Reading a Minibinder Interface on Reactive Intermediate/Imine Deaminase

The surface this binder covers is made almost entirely of loops, and it is strongly acidic. The target is reactive intermediate/imine deaminase from Asticcacaulis, and the binder is a 91-residue helical minibinder. Every structure and every binding change described here comes from a structure prediction model's own confidence in the interface; none was tested in the lab.

Target sequence (possibly one domain of the protein): MAPTSTTDIAYWPYDFDLPASEAVSTGGILHLSGHIGDDDDGNVPDTLAEQTEQMMRNVAASLKTVGATFDDVFKCRLMLTDIGRLEEVFEIYRLYFKPLCLPVCTTFGISALAYGAQVEIEVSLKNVK
Starting binder sequence: NPAAELLEALMAALQRSLESARSQVRPEAARAGVDAEELDRRIQRIMKMKKRPFRWIFKQQRDGDVAAMLQLIDALRRQLLRSMSEWIREQ

Backbone model:
């Protein structure tokens, strides 16, 4: 995967024609587009726990693509269609980070997410290049 | 469940259509010197990304419109061919 660069910004486009970049780097920070818990068949699992687990695995795959790990992540934003179930999400989410190195995290409720998702995460990390 | 069975039959048809499109791009990729494994990885990612909206559109239908879903399969095949031709040209 090779970025396209303008002056101070590097872009990692998706492998297909989408109106977004998979990742964008500027100022030593890499920003990833949002992830939901869809599987390799395009299926979004029925339960929040399954969606959260698949979502975190999808993030792990994206991090691997850019040569990073969860240790490089310093900021997450979590969007839930039911904010009252935040603790269920955190029980899975926290397992991907070292306890003393949790990233900053904003969580909020929203009315809907694409494709019937119940949770979505946005991740920012230090650029490892 | 008849609706679930229909969806999986349509998913199989989508898979076959996109695999056929892969066969169409291979000669162009070979002439451009594109690595076959890299081509395959890229196509697999595109196929994954087309499956999610395809499943969602089916679930939003009120009447189980098979003809509309078959038209969508053809459109997604054309999108894959276009995207791959553009990517190959830029290598």
């Amino acid at each position: 995967m090779a970025p396209t660069s303008t002056t101070d910004i590097a872009y990692w486009p998706y492998d297909f024609d989408l109106p977004a970049s998979e990742a964008v780097s500027t100022g030593g920070i890499l920003h990833l587009s949002g992830h939901i818990g869809d599987d390799d068949d395009g299926n979004v699992p029925d339960t929040l726990a399954e969606q959260t687990e698949q979502m975190m695995r999808n993030v792990a795959a994206s991090l691997k693509t850019v040569g990073a790990t969860f240790d490089d992540v310093f900021k997450c934003r979590l969007m839930l269609t039911d904010i009252g179930r935040l603790e269920e999400v955190f029980e899975i989410y926290r397992l991907y980070f070292k306890p003393l190195c949790l990233p900053v995290c904003t969580t909020f409720g929203i009315s809907a997410l694409a494709y019937g998702a119940q949770v979505e995460i946005e991740v920012s990390l230090k650029n490892v290049k | 469940n008849p609706a679930a069975e229909l969806l999986e039959a349509l998913m199989a048809a989508l898979q076959r259509s996109l695999e056929s499109a892969r066969s169409q791009v291979r000669p162009e990729a070979a002439r451009a010197g594109v690595d076959a494994e890299e081509l395959d990885r890229r196509i697999q990612r595109i196929m994954k990304m087309k499956k999610r909206p395809f499943r969602w559109i089916f679930k939003q239908q009120r009447d189980g419109d098979v003809a509309a879903m078959l038209q969508l399969i053809d459109a997604l095949r054309r999108q894959l061919l276009r995207s791959m031709s553009e990517w190959i040209r830029e290598q």

On the target, one loop carries Y14, D15, F16, D17 and L18. A second carries I36, then the acidic run D38, D39, D40 and D41, then G42 and N43. Y115 and G116 lie on a third, and N58 is the one helical residue at the site. In the modelled starting complex, the binder's helix 2 does most of the work. R42 and R45 pair with D15, K48 with D40, K51 with D41 and R52 with D38. R55 hydrogen-bonds to the backbone of D41. Between these charges, M49 rests on F16, while P53 and W56 rest on Y115. Each mutant below is compared with the current lead, which at first is the starting design.

1. What does R42P + R55K, on helix 2, do to the binder's affinity for the target? Result: affinity is predicted to fall sharply, and the starting design stays the lead. R42 forms a salt bridge with D15 and hydrogen-bonds to its backbone; R55 hydrogen-bonds to the backbone of D41 and rests on G42 and N43. The model finds no reliable placement for either new side chain. Proline has no charge to offer D15, which probably hurts, though the pair cannot be separated.

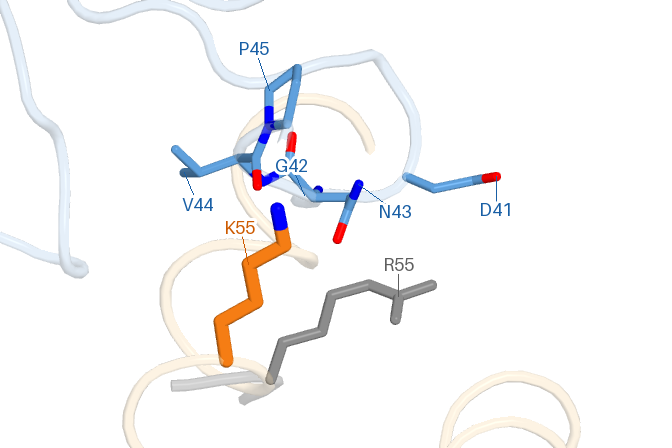
Close-up of R55K, with the old side chain in gray, the new one in orange and target residues D41, G42, N43, V44 and P45 in blue; the variant is laid onto the earlier design's pose. These views use one predicted model apiece and draw its polar contacts as dashes; the text follows the consensus of the predictions, so the two can differ.

2. Does R52Q + R55S make a stronger partner for the target than the current lead? Result: no, a much weaker one by prediction, so the lead is unchanged. R52 reaches I36, D38, G42 and Y115 and forms a salt bridge with D38, while R55 holds the D41 backbone. With glutamine and serine in their place, the predicted complex is no longer well defined. Both substitutions remove positive charge beside an acidic loop, a likely reason for the loss.

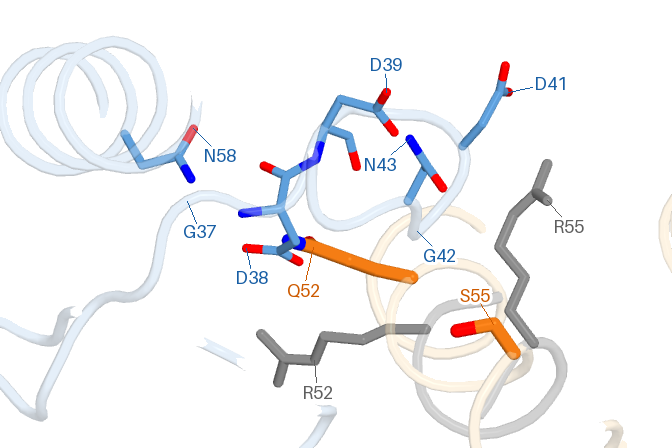
Close-up of R52Q and R55S laid onto the earlier design's pose, with target residues G37, D38, D39, D41, G42, N43 and N58.

3. How does the R42H + K51A substitution pair alter the interaction between binder and target? Result: the interaction is predicted to be diminished, and the lead stays. R42 pairs with D15, and K51 pairs with D41 farther along helix 2. The model cannot place histidine or alanine dependably. Alanine is small and uncharged, so it cannot replace the lysine's salt bridge; how much histidine contributes to the loss is unclear.

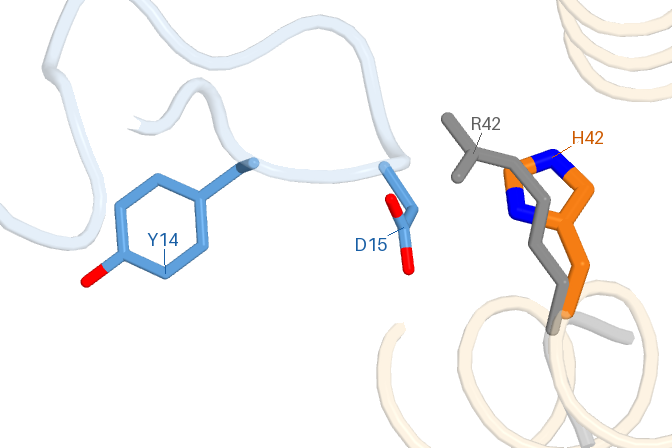
Close-up of R42H, with target residues Y14 and D15.

4. How is the favourability of binding affected by R42E + K48P? Result: it is expected to go down by a large margin, and the lead is kept. R42 faces D15, and K48 forms a salt bridge with D40. Neither replacement gets a trustworthy position in the model. Glutamate would set a negative charge against the negative D15, so repulsion is a plausible cause, with the loss of lysine's charge at position 48 possibly adding to it.

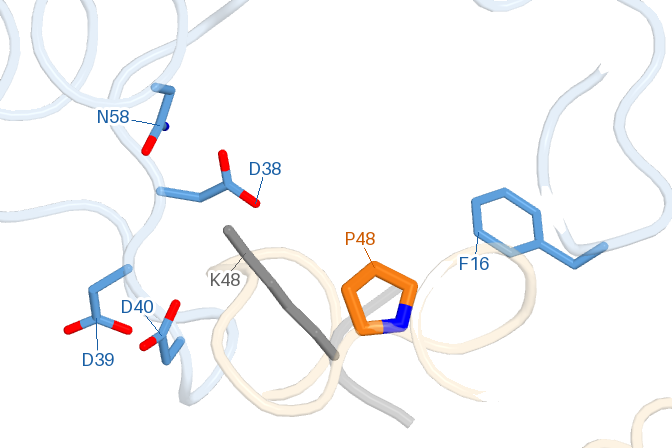
Close-up of K48P laid onto the earlier design's pose, with target residues F16, D38, D39, D40 and N58.

5. Does the R42F + R55Q mutant gain or lose affinity compared with the current lead? Result: it loses a great deal of affinity, according to the model, and is not carried forward. The two arginines grip D15 at one end of the site and the D41 backbone at the other. The model gives no dependable contacts for phenylalanine or glutamine. Neither carries a charge, so the likely cost is lost attraction to the aspartates.

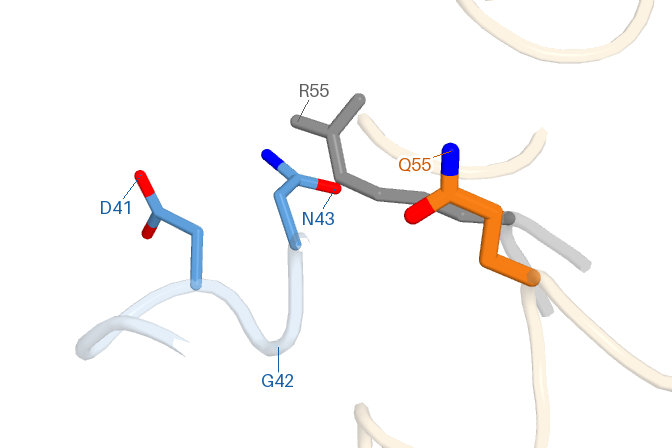
Close-up of R55Q, with target residues D41, G42 and N43.

6. What is the expected binding outcome of M49G + R55Q? Result: probably much diminished binding, and the lead remains. M49 sits in the middle of helix 2 and covers F16, while R55 holds the D41 backbone and touches G42 and N43. After the change, the predicted interface is too uncertain to read. Glycine has no side chain to cover F16, which may explain part of the loss; the glutamine may account for the rest.

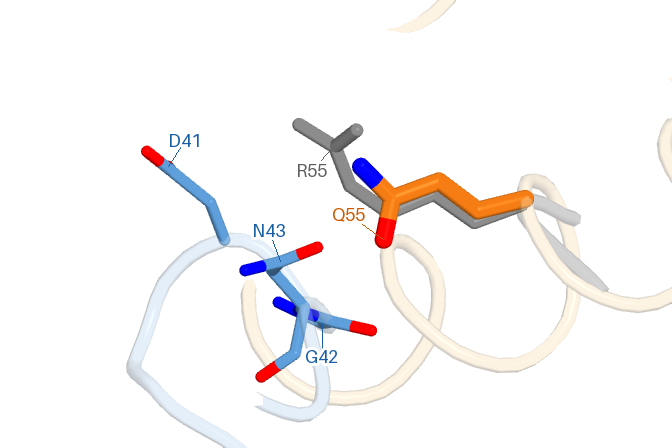
Close-up of R55Q laid onto the earlier design's pose, with target residues D41, G42 and N43.

7. What is the effect of K48Q + K51M on affinity? Result: a large predicted decrease, so the lead does not move. These two lysines form salt bridges with neighbouring acids, K48 with D40 and K51 with D41. The mutant's side chains cannot be positioned with any certainty. Glutamine and methionine are long enough to be reasonable stand-ins for size, but both are neutral, which suggests that charge is what is missed.

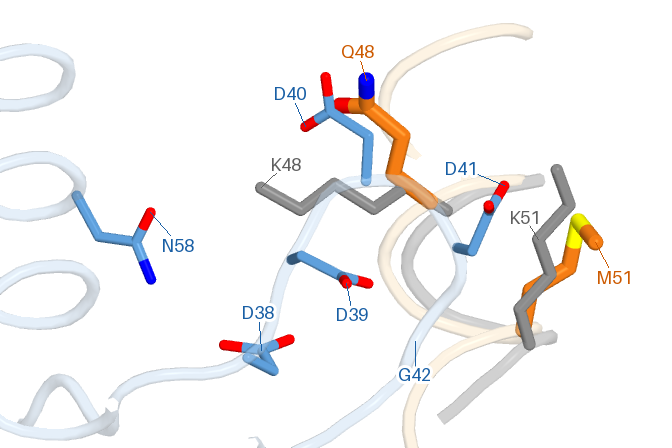
Close-up of K48Q and K51M laid onto the earlier design's pose, with target residues D38, D39, D40, D41, G42 and N58.

8. Is the K48R mutant a stronger partner than the current lead? Result: no, an equivalent one by prediction, and the lead is retained. K48 touches D40 and forms a salt bridge with it. R48 still lies against D40, although the salt bridge is no longer registered. Arginine keeps the positive charge, which probably explains why so little changes.

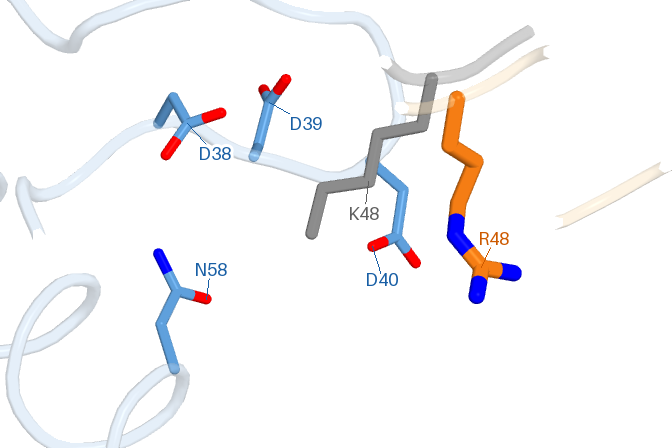
Close-up of K48R, with target residues D38, D39, D40 and N58.

9. How does M49V + W56Y alter the interaction? Result: it is predicted to be diminished, and the lead stays. M49 covers F16, and W56, near the end of helix 2, covers Y115 and G116. The model does not settle on a position for valine or tyrosine. Both are smaller than the residues they replace, so reduced coverage of the target's aromatic residues is a reasonable guess, with the blame unassigned.

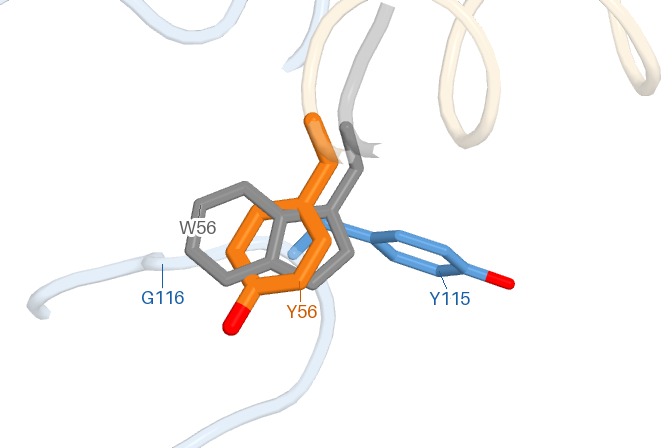
Close-up of W56Y, with target residues Y115 and G116.

10. How do R42Q + R45E affect the favourability of binding? Result: it is predicted to go down steeply, and the lead is unchanged. Both arginines pair with D15, and R45 also reaches E22. No firm contacts can be read for the mutant. Glutamate at position 45 would face two target acids with a like charge, a probable source of repulsion, while glutamine gives up a positive charge as well.

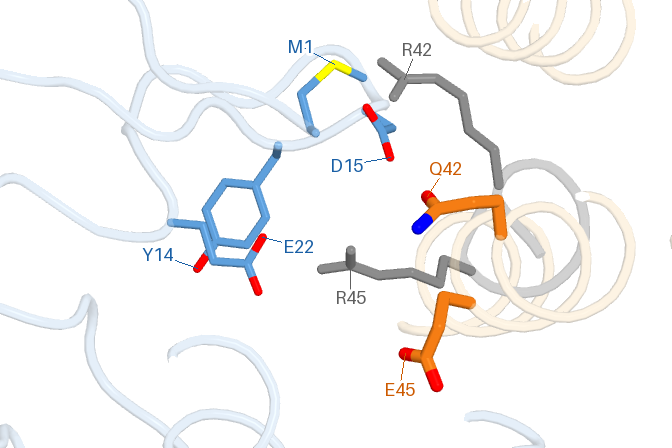
Close-up of R42Q and R45E, with target residues M1, Y14, D15 and E22.

11. Does P53D gain or lose affinity compared with the current lead? Result: it gains affinity in the model's estimate, and becomes the new lead. P53 rests on Y115; D53 hydrogen-bonds to that same tyrosine. Nearby, K48 shifts its salt bridge from D40 to D38, and the binder's E8 now lies close to D41, a like-charge contact that might cost a little. Aspartate's polar side chain can bond to tyrosine where proline's cannot, which may explain the gain.

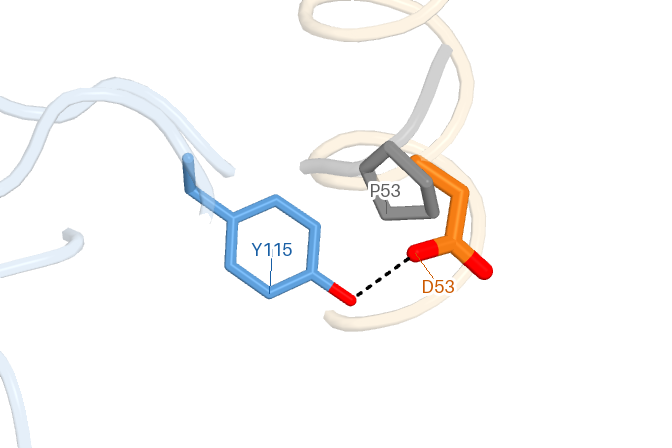
Close-up of P53D, with target residue Y115.

12. What is the expected outcome of M11F + K51E, made on the P53D lead? Result: probably far weaker binding, so P53D remains the lead. M11, on helix 1, only grazes D41. K51 does much more, with a salt bridge to D41 and a hydrogen bond to the backbone of D40. The model has no steady arrangement for the mutant. Glutamate next to D41 should repel it, though the phenylalanine's share is not isolated.

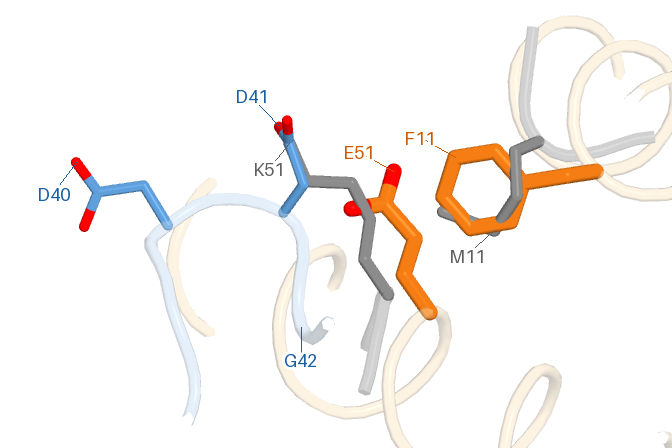
Close-up of M11F and K51E, with target residues D40, D41 and G42.

13. What does R41T do to affinity? Result: no discernible predicted effect, and the lead is kept. R41 is on helix 2 but makes no lasting contact with the target, and neither does T41. The one recorded change is indirect: R52 no longer touches I36. A position that does not meet the target has little to lose, which fits the flat result.

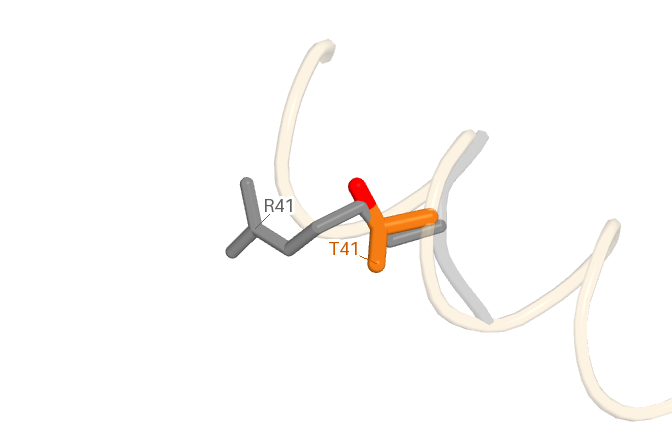
Close-up of R41T, where no target residue is close enough to be drawn.

14. Does K48R + M49F give the target a stronger partner than the current lead? Result: yes, a stronger one by prediction, and both substitutions are carried forward. K48 pairs with D38, hydrogen-bonds to its backbone and touches D39 and D40. R48 keeps the D38 salt bridge and the contacts with D39 and D40. F49 covers F16, as M49 does. Aromatic contact between the phenylalanines may help, but the pair is tested only together.

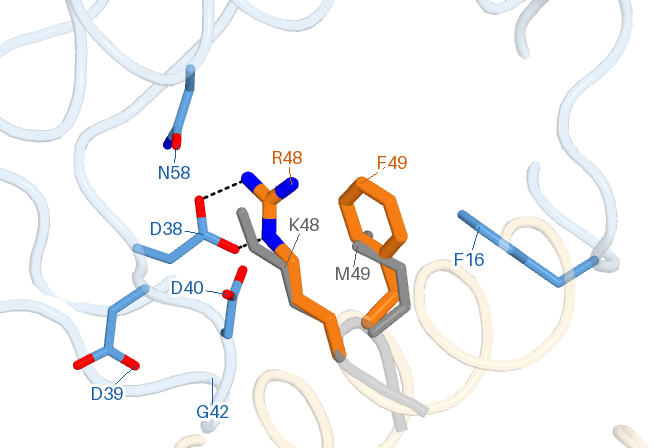
Close-up of K48R and M49F, with target residues F16, D38, D39, D40, G42 and N58.

15. How does R48Y alter the interaction in this new lead? Result: it is predicted to be greatly diminished, and R48 stays. R48 pairs with D38 and lies along D39 and D40. Y48 has no position the model trusts. This is a single substitution, so the loss belongs to it alone. Tyrosine is large and polar but not positively charged, which suggests that bulk cannot replace charge here.

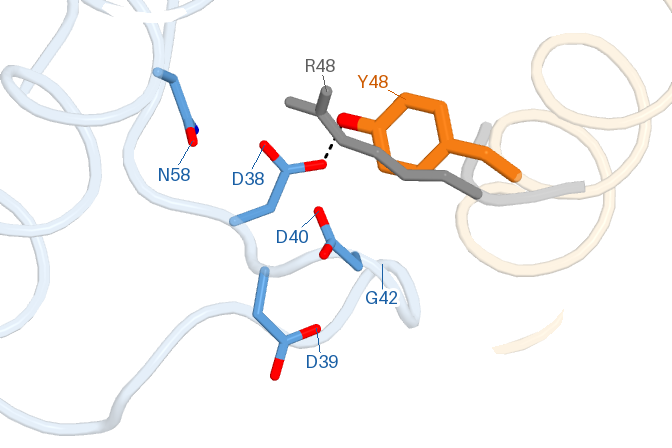
Close-up of R48Y, with target residues D38, D39, D40, G42 and N58.

16. How is the favourability of binding affected by R52Y + W56I? Result: it is expected to drop heavily, and the lead is unchanged. R52 pairs with D38 and touches I36, G42 and Y115; W56 covers Y115 and G116. The model offers no clear picture of the replacements. Tyrosine gives up the charge facing D38, and isoleucine gives up an aromatic ring beside Y115; either could matter.

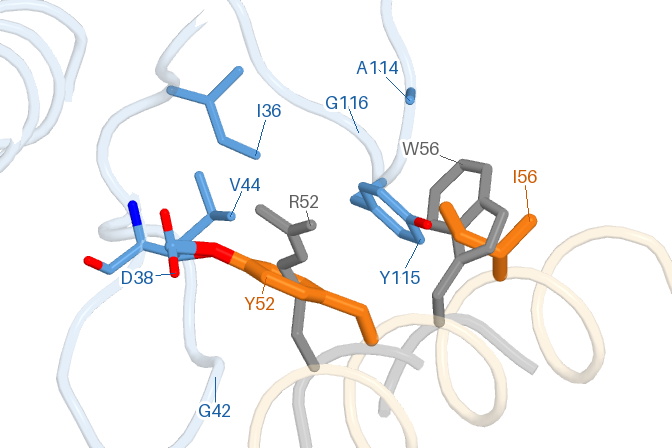
Close-up of R52Y and W56I, with target residues I36, D38, G42, V44, A114, Y115 and G116.

17. Does R42L + K51I gain or lose affinity? Result: it loses a large amount by prediction, and the lead stays. Here the mutant's contacts can be read. L42 still touches D15 but has no salt bridge, and I51 only brushes D41 and G42. R55 also loses its salt bridge with D41. R48 gains hydrogen bonds to the backbones of D38 and D39, yet this does not rescue the mutant. Greasy side chains cannot satisfy the aspartates' charge, a likely reason.

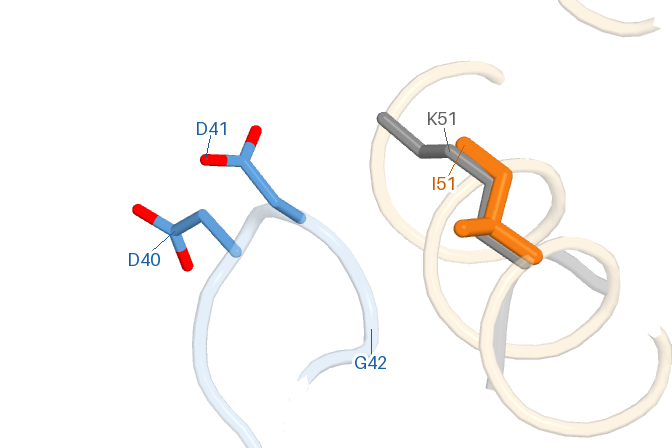
Close-up of K51I, with target residues D40, D41 and G42.

18. What is the expected outcome of R55K alone? Result: probably weaker binding, so R55 is kept. R55 pairs with D41, hydrogen-bonds to its backbone and rests on N43. K55 keeps the backbone hydrogen bond and adds one to N43, but the salt bridge with D41 is gone. Losing that charge pairing may outweigh the new bond, even though lysine is itself positively charged.

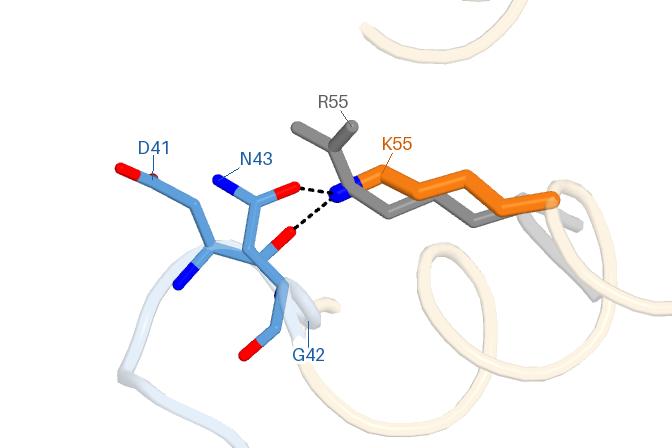
Close-up of R55K, with target residues D41, G42 and N43.

19. What is the effect of K50I + S83L on affinity? Result: a predicted increase, and both substitutions join the lead. K50, on helix 2, barely meets F16, and S83, on helix 3, hydrogen-bonds to the backbone of D15. Afterwards I50 and L83 both rest on F16. R48 gains hydrogen bonds to the backbones of D38 and D39, while R45 loses its salt bridge with E22. Added nonpolar contact around F16 is a plausible reason, shared between the two.

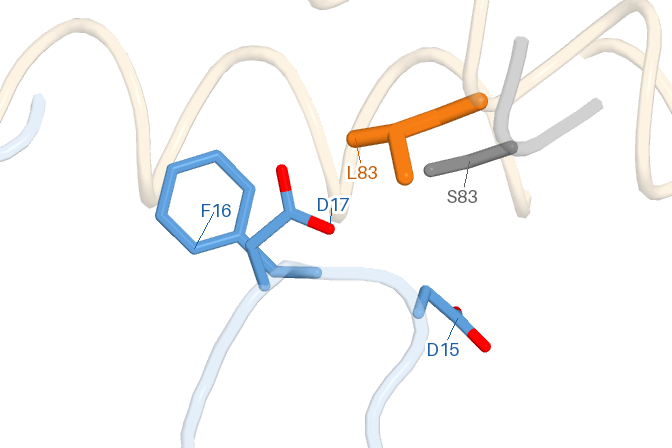
Close-up of S83L, with target residues D15, F16 and D17.

This last mutant is the best design overall, predicted to bind far better than the start. It carries K48R, M49F, K50I, P53D and S83L.

Final binder sequence: NPAAELLEALMAALQRSLESARSQVRPEAARAGVDAEELDRRIQRIMRFIKRDFRWIFKQQRDGDVAAMLQLIDALRRQLLRLMSEWIREQ

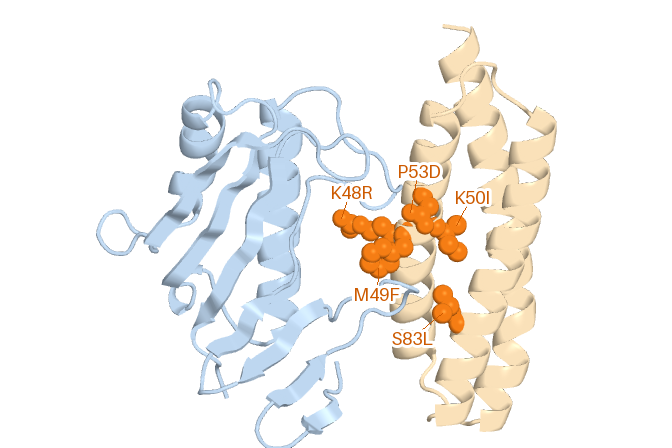
The whole final complex, with the target in pale blue, the binder in pale orange and the side chains that differ from the start shown as orange spheres.

What does this target want from a binder? Above all, the predictions favor positive charge along helix 2, facing the acidic loops. Arginine suits positions 42 and 45, opposite D15, and position 52, opposite D38; every replacement tried there lowers the prediction, though always alongside a second change. Position 48 accepts lysine or arginine, and tyrosine alone fails badly. Position 51 favors lysine facing D41, again judged only from paired changes. Position 55 favors arginine specifically, since lysine alone does worse.

Around F16, the predictions favor nonpolar side chains: phenylalanine at 49, isoleucine at 50 and leucine at 83. Each arrives with a partner, so its own share is unknown. Near Y115, tryptophan at 56 is worth keeping, and aspartate at 53, tested alone, is a clear predicted gain.

What should be avoided is neutral or acidic side chains where the helix meets the aspartates. D53 shows the limit of that rule: an acid can be favored where it has a tyrosine to bond with.